Q: A tryptophan on one of the target's strands stands out at this binding site. The protein is an archaeal PemK/MazF family toxin from a type II toxin-antitoxin system, and the binder is a nanobody.

Target: MADEPAFERGHVIWHDGLFKTTARPWFVLSDDGHPFHGEEYLVAGVTTTQRPDAIELSETGWVVGGLPEPSYVSPWFVTTLKHADIDQGIGMVTDDLSATVCETVRTYLS

Starting nanobody: DVQLQASGGGSVQAGGSLRLSCVASQNLDRFWGMGWYRQVPGSQRERVALIDVFGAKYAGSVEGRFTISRDNAKNSIYLQMNNLKPEDSAVYYCRAISWVVYWGQGTQVTVSS

Computed backbone of the complex, before any changes:
């Protein structure tokens, strides 16, 4: 698509996957510090299933956009997505919520 | 269950205009985004115009000529296609996304020289 700026940490996006089981929202973890920012992103999966340590994307946690159902970031479910495979944006969360998500992911790495 | 009904296709001469409509069976607020795709036989569907909370995005080949819009009261999105070219000939599909991808039936657009 023409005129496509990079996604930033705190964006929630939809990945245009071929398989139905992988069609879900993703939370963007990385920022312009990523060596391939604008082309690739570290992301964490979003689901409607509440589990221990999952981080709720509450109504007050959104700056713009949102999800119609109660939704949670799974900070253990991390992968890389290419910009070309991201179809549409869902919203952006507050800096405080982004920091909480990113800090939780970090605790699983060290 | 979600159903999308696309309409408004037809035949026009180059330079003409058409307006496609896509009516959803449910309120558009349930979808994370919507858009129009097109397909020529033997090719993959390609993105034409997308609309979401961040606004509208267009394929480079249609930017400045096509406009996507949304009318929540009518559960509809539209594609205004101006200055049509023969290369715009294709079957046009509307799409809506939530946890699942929903596709409408195609509507044929044919642009003659």
């Amino acid at each position: 698509m023409a005129d496509e700026p990079a996604f930033e940490r705190g964006h929630v996006i939809w990945h245009d996957g071929l398989f139905k089981t992988t069609a879900r929202p993703w939370f963007v973890l990385s920022d312009d510090g990523h060596p391939f920012h604008g082309e690739e992103y570290l992301v964490a999966g979003v689901t409607t299933t509440q589990r221990p340590d999952a981080i709720e994307l509450s109504e007050t946690g959104w700056v713009v956009g949102g999800l119609p159902e109660p939704s949670y970031v799974s900070p253990w479910f991390v992968t890389t997505l290419k910009h070309a495979d991201i179809d549409q944006g869902i919203g952006m969360v507050t800096d405080d919520l982004s920091a909480t998500v990113c800090e939780t992911v970090r605790t699983y790495l060290s | 269950d979600v159903q999308l009904q696309a309409s408004g296709g037809g035949s026009v001469q180059a330079g003409g205009s058409l307006r496609l409509s896509c009516v959803a069976s449910q309120n558009l607020d349930r979808f994370w985004g919507m858009g129009w795709y097109r397909q020529v036989p033997g090719s993959q569907r390609e993105r034409v115009a997308l609309i979401d909370v961040f606004g509208a995005k267009y394929a480079g080949s249609v930017e400045g000529r096509f406009t996507i819009s949304r009318d929540n009261a009518k559960n509809s999105i539209y594609l205004q296609m101006n200055n049509l070219k023969p290369e715009d000939s294709a079957v046009y599909y509307c799409r809506a996304i939530s946890w699942v991808v929903y596709w409408g039936q195609g509507t044929q657009v044919t642009v003659s020289s």

How do they meet?

A: The structures and binding outcomes here are all computed, with no affinity measurements behind them. Numbering runs sequentially along each chain, without an antibody scheme. The binder's CDR2 lies along the target's Asp87 to Gly91 strand and reaches its N-terminus, while CDR1 and CDR3 gather around that tryptophan, Trp14.

Q: Does binding get better or worse with phenylalanine in place of the binder's Asp52 and arginine in place of Tyr58?

A: Much worse, most likely. Asp52 hydrogen-bonds to the backbone of the target's Gly89, and Tyr58 pairs backbones with its Ala2. The mutant has no reliable pose. A phenyl ring cannot replace the aspartate's bond, though either mutation could be responsible.

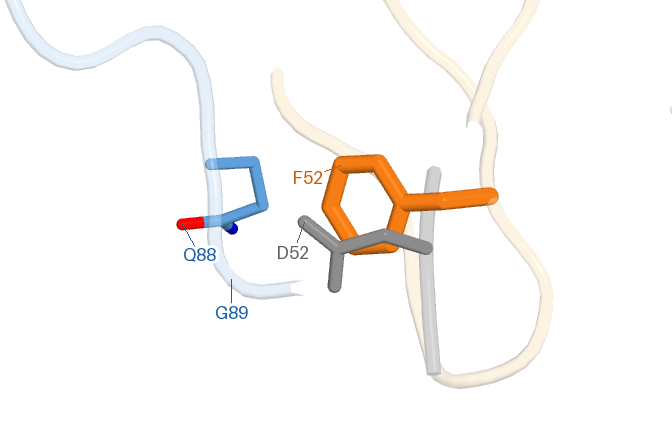
Phenylalanine in place of Asp52 near Gln88 and Gly89, with the old side chain gray, the new one orange and target residues blue. Dashes in these pictures mark polar contacts in a single prediction; a bond that most other predictions lack is treated as absent in the text.

Q: Would leucine in place of Asp52, with tryptophan in place of Phe54, improve on the running best?

A: No, a large predicted setback. Phe54 rests against the target's His11, Gly89 and Gly91, and this mutant cannot be placed with confidence. Leucine lacks the carboxylate, and tryptophan may be too bulky.

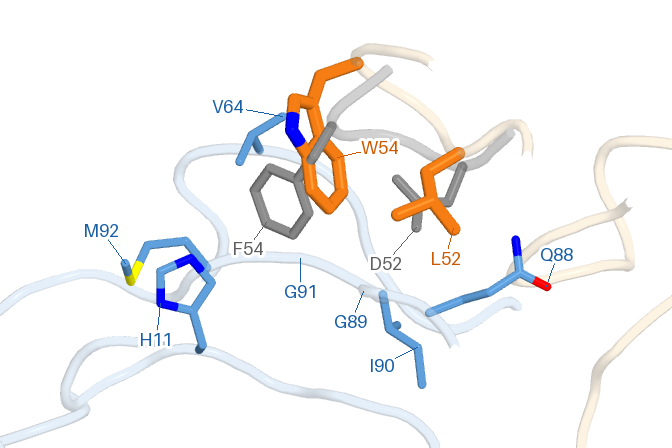
Tryptophan in place of Phe54 and leucine in place of Asp52, laid onto the earlier pose near the target's His11 and Gln88 to Met92.

Q: With threonine in place of Val53 and isoleucine in place of Phe54, is binding tighter or looser?

A: Far looser, by prediction. Val53 touches the target's Val64 and Ile90, and the mutant's pose is uncertain. A hydroxyl may suit that greasy patch poorly, or the neighbouring glycines may need a flat ring over them.

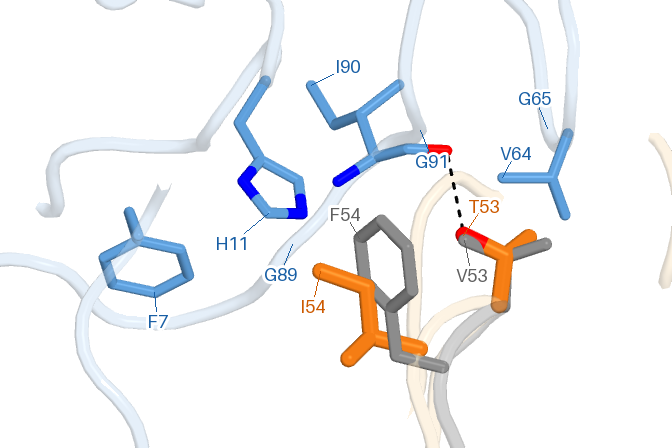
Isoleucine in place of Phe54 and threonine in place of Val53, near the target's His11, Val64 and Ile90.

Q: Would you keep valine in place of Tyr58 with threonine in place of Ile97?

A: Drop it; predicted binding suffers. Thr97 retains isoleucine's contacts with the target's Trp14 and Gln88 and adds a hydrogen bond to Gln88. However, Val58 loses the Ala2 pairing, and the binder's Met34 and Ile51 lose backbone bonds to Gln88. The new bond apparently does not compensate.

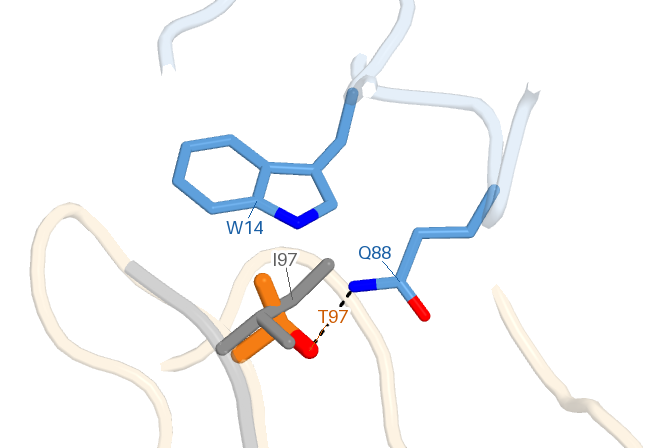
Threonine in place of Ile97, beside the target's Trp14 and Gln88.

Q: Does glutamate in place of Ile51, with tryptophan in place of Val101, strengthen or weaken the complex?

A: It weakens the modelled complex greatly. Ile51 bonds through its backbone to the target's Gln88, and Val101 leans on Trp14. No dependable pose emerges, so contacts cannot say whether the charge or the bulk is at fault.

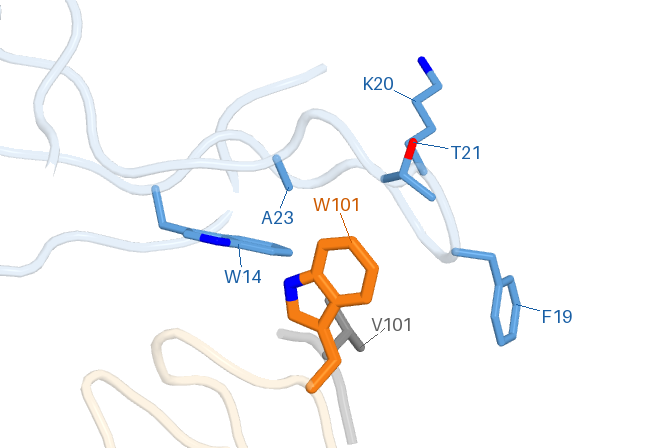
Tryptophan in place of Val101, near the target's Trp14 and Phe19.

Q: Does glutamine in place of Phe54, with tyrosine in place of Trp99, leave binding unchanged?

A: No, predicted binding goes down. Gln54 leaves the target's His11 and glycines for Pro5, Ala6 and Phe7. Tyr99 keeps Pro25 and Thr48 and reaches Pro68, but gives up Val46 and Thr47, and its hydrogen bond moves from Glu69 to Ser71. Both smaller side chains probably cover their patches less well.

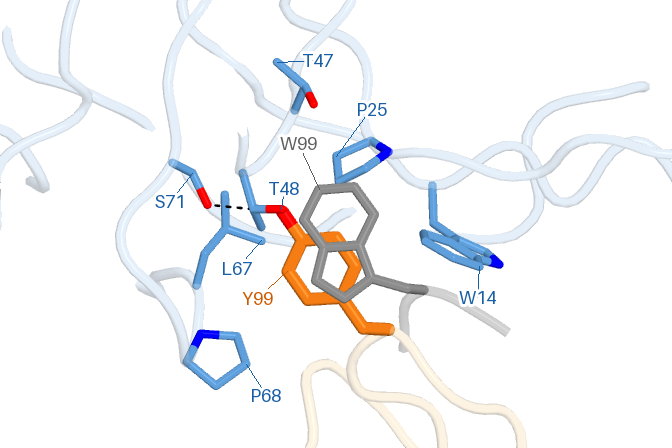
Tyrosine in place of Trp99, among the target's Pro25, Thr48, Pro68 and Ser71.

Q: Is binding better or worse with asparagine in place of Leu50 and methionine in place of Ser98?

A: Much worse, most likely. Leu50 lies against the target's Asp87 and Gln88; Asn50 bonds to the Asp87 backbone, and Met98 reaches Pro68. Meanwhile, the binder's Arg47 trades Ala84 and Asp87 for Glu4. These exchanges do not clearly explain so large a fall.

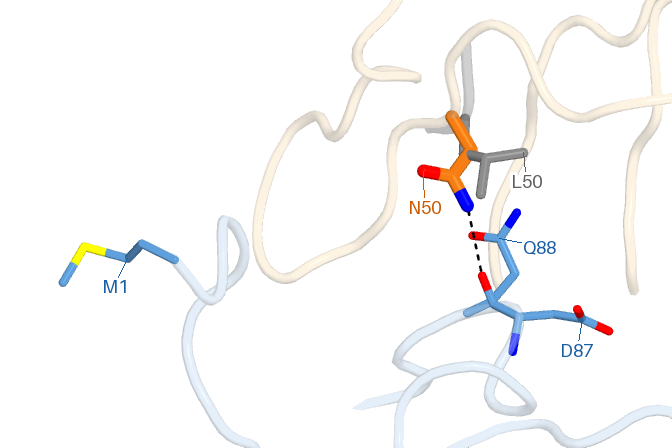
Asparagine in place of Leu50, near the target's Met1, Asp87 and Gln88.

Q: Would lysine in place of Leu50, with alanine in place of Val53, improve on the running best?

A: Yes, a predicted improvement, and this becomes the running best. Lys50 forms a salt bridge with the target's Glu4 and bonds to the Asp87 backbone. Ala53 gives up Val64, keeps Ile90 and pairs backbones with Gly89. The charge match or a closer approach to the strand may outweigh the backbone bonds that Met34 and Ile51 lose to Gln88.

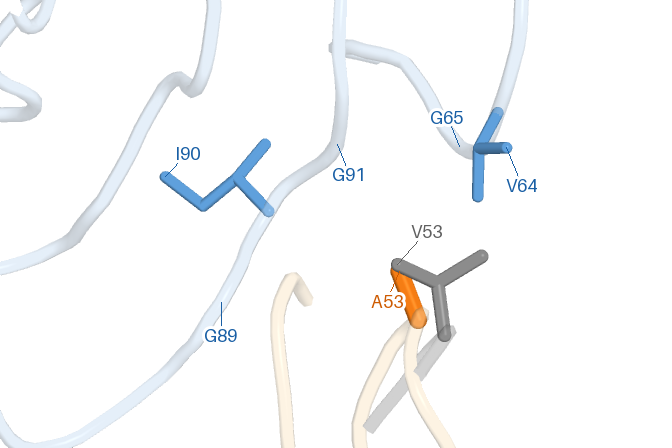
Alanine in place of Val53, near the target's Val64, Gly89 and Ile90.

Q: Relative to that, are isoleucine in place of Tyr58 and tyrosine in place of Arg95 tighter or looser?

A: Neither; predicted affinity is similar, so the running best stays. Ile58 loses the Ala2 pairing. Tyr95 replaces salt bridges to the target's Asp16 and Asp87 with a Leu18 contact and a hydrogen bond to Gln88, suggesting those bridges are replaceable.

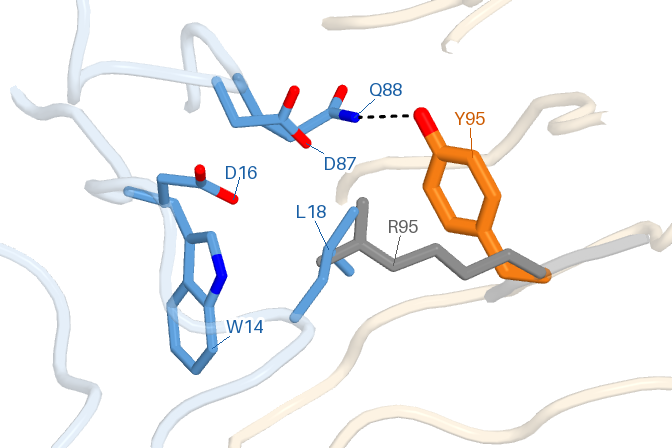
Tyrosine in place of Arg95, near the target's Asp16, Leu18, Asp87 and Gln88.

Q: Would you keep valine in place of Trp32 with isoleucine in place of Lys50?

A: Keep it; predicted binding improves, and both carry forward. Val32 holds the target's Leu67 and Ile90 while releasing Trp14 and Pro25. Ile50 exchanges lysine's polar bonds for contact with Gln88. Met34 regains its bond to Gln88, though Ala53 loses its Gly89 pairing. Compact hydrophobic side chains may seat better, but neither mutation can be credited alone.

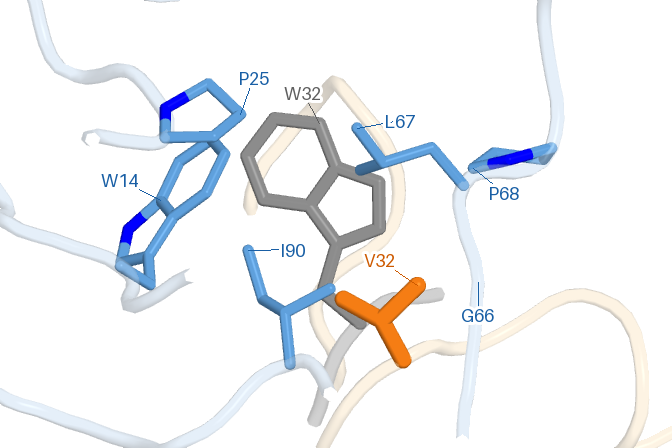
Valine in place of Trp32, near the target's Trp14, Pro25, Leu67 and Ile90.

Q: Does arginine in place of Lys57, with glycine in place of Ser98, strengthen or weaken the complex?

A: Neither, in the predictions, so neither is kept. Lys57 touches the target's Met1 and Glu4, whereas Arg57 leaves Met1 and forms a salt bridge with Glu4. That bridge may be too exposed to matter. Position 98 only grazes the target either way.

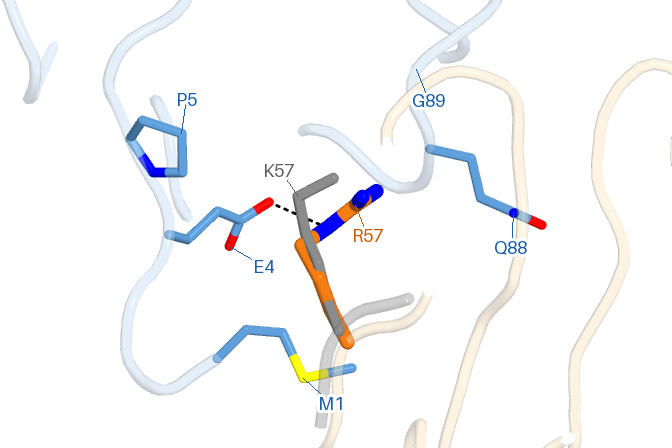
Arginine in place of Lys57, near the target's Met1 and Glu4.

Q: Does leucine in place of Asp52, with arginine in place of Tyr58, leave binding unchanged?

A: No, predicted binding falls steeply, with no trustworthy pose. Tyr58 now only brushes the target, while Asp52 still bonds to its Gly89 backbone. Every mutant lacking that aspartate fares this badly, which implicates it, although it never changes alone.

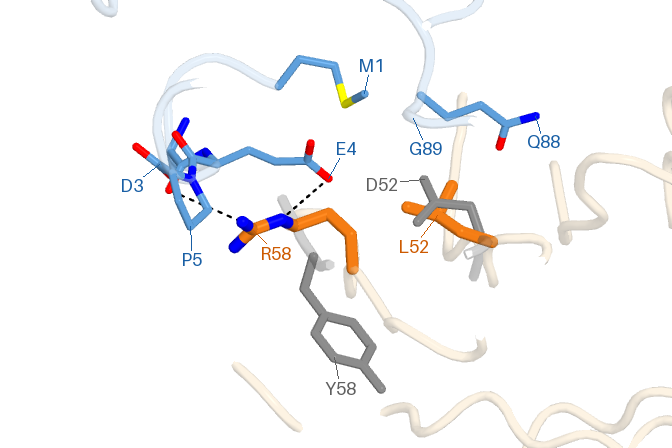
Leucine in place of Asp52 and arginine in place of Tyr58, near the target's Met1, Glu4, Gln88 and Gly89.

Q: Is binding better or worse with histidine in place of Val32 and leucine in place of Ile50?

A: Worse, most likely. His32 adds the target's Trp14 and Leu50 adds Met1, while the binder's Arg47 trades its Glu4 bridge and Asp87 backbone bond for an Asp87 bridge. A polar ring may suit Leu67 and Ile90 less well than valine does.

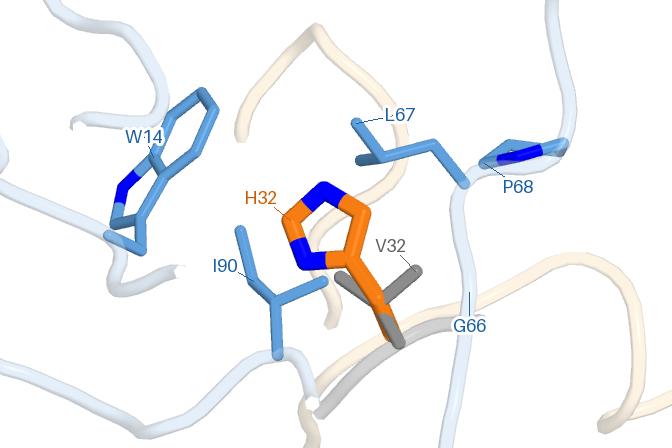
Histidine in place of Val32, near the target's Trp14, Leu67 and Ile90.

Q: Would valine in place of Ile51, with aspartate in place of Tyr58, improve on the running best?

A: No, the predicted change is lateral, and it is left behind. Val51 keeps the bond to the target's Gln88, which needs only its backbone. Asp58 makes no lasting contact, but the tyrosine offers little to lose.

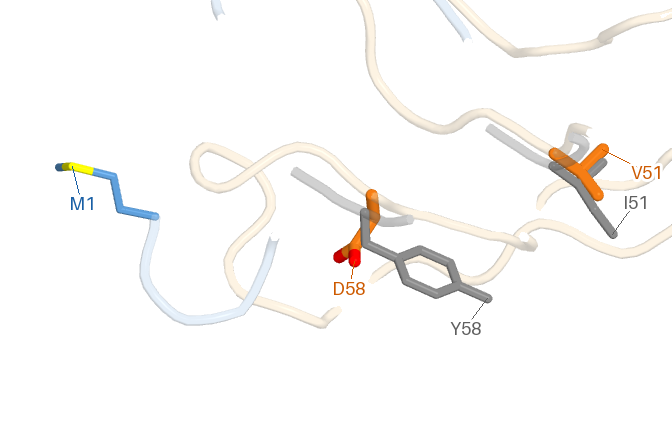
Valine in place of Ile51 and aspartate in place of Tyr58, with the target's Met1.

Q: With tyrosine in place of Phe54 and serine in place of Tyr58, is binding tighter or looser?

A: Tighter, by prediction, making a new running best. Tyr54 keeps the target's His11 and both glycines, adds Phe7 and Ile13, and hydrogen-bonds to the Val12 and Gly91 backbones. Ser58 restores the Ala2 pairing. The hydroxyl plausibly anchors a ring that already fits, though serine may contribute too.

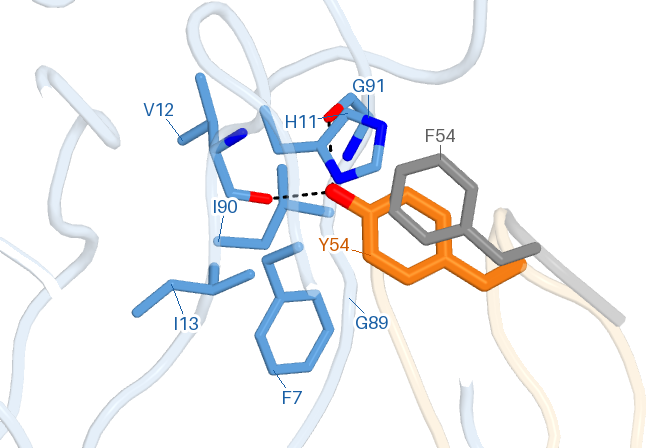
Tyrosine in place of Phe54, among the target's Phe7, His11, Val12, Ile13 and Gly91.

Q: Would you keep valine in place of Ile51 with methionine in place of Val101?

A: Drop it; predicted binding suffers. Position 51 skims the target's Gln88 either way, and Met101 touches Trp14 as valine does. The binder's Ile50 and Lys57 lose Met1, and Arg47 trades the Ile86 backbone for Glu4. Since Val51 appears in an earlier neutral mutant, methionine is the likelier cause.

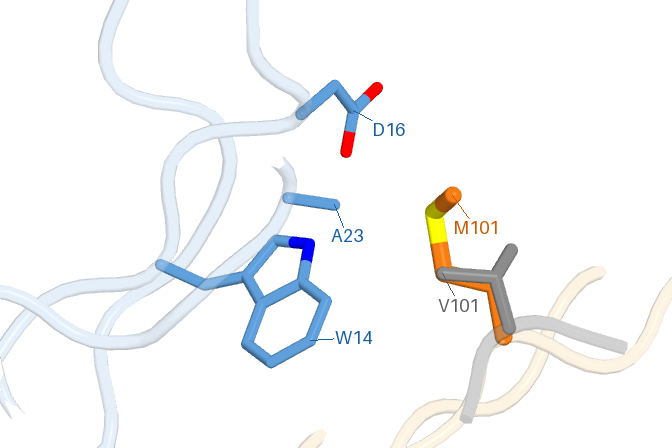
Methionine in place of Val101, near the target's Trp14, Asp16 and Ala23.

Q: Which design is best overall?

A: The one carrying Val32, Ile50, Ala53, Tyr54 and Ser58. It has a confident modelled interface and is predicted to bind far better than the start.

Its sequence: DVQLQASGGGSVQAGGSLRLSCVASQNLDRFVGMGWYRQVPGSQRERVAIIDAYGAKSAGSVEGRFTISRDNAKNSIYLQMNNLKPEDSAVYYCRAISWVVYWGQGTQVTVSS

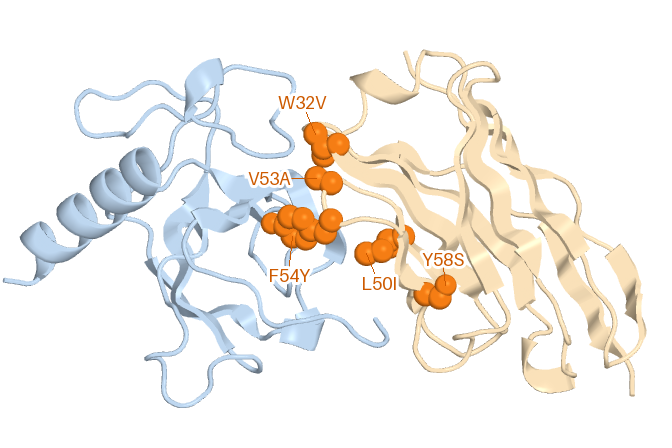
The final complex, with the target pale blue, the binder pale orange and side chains that differ from the start as orange spheres.

Q: What does this target want from a binder?

A: The predictions favor a close fit along the target's Asp87 to Gly91 strand. On the binder, that means Asp52 bonding to Gln88 and Gly89, Tyr54 covering the glycines and bonding to backbone, and Arg47 holding the Ile86 and Asp87 backbones. They favor compact hydrophobic residues at binder positions 32, 50 and 53, Ile97 and Val101 against the target's Trp14, and the broad ring of Trp99 between its Pro25, Thr48 and Pro68. Positions 57, 58 and 95 look more forgiving.

Although mutations come in pairs, the predictions argue against hydrophobic replacements for Asp52, losing the ring at 54, or adding bulk at 101. An extra salt bridge or hydrogen bond is no guarantee of better predicted binding.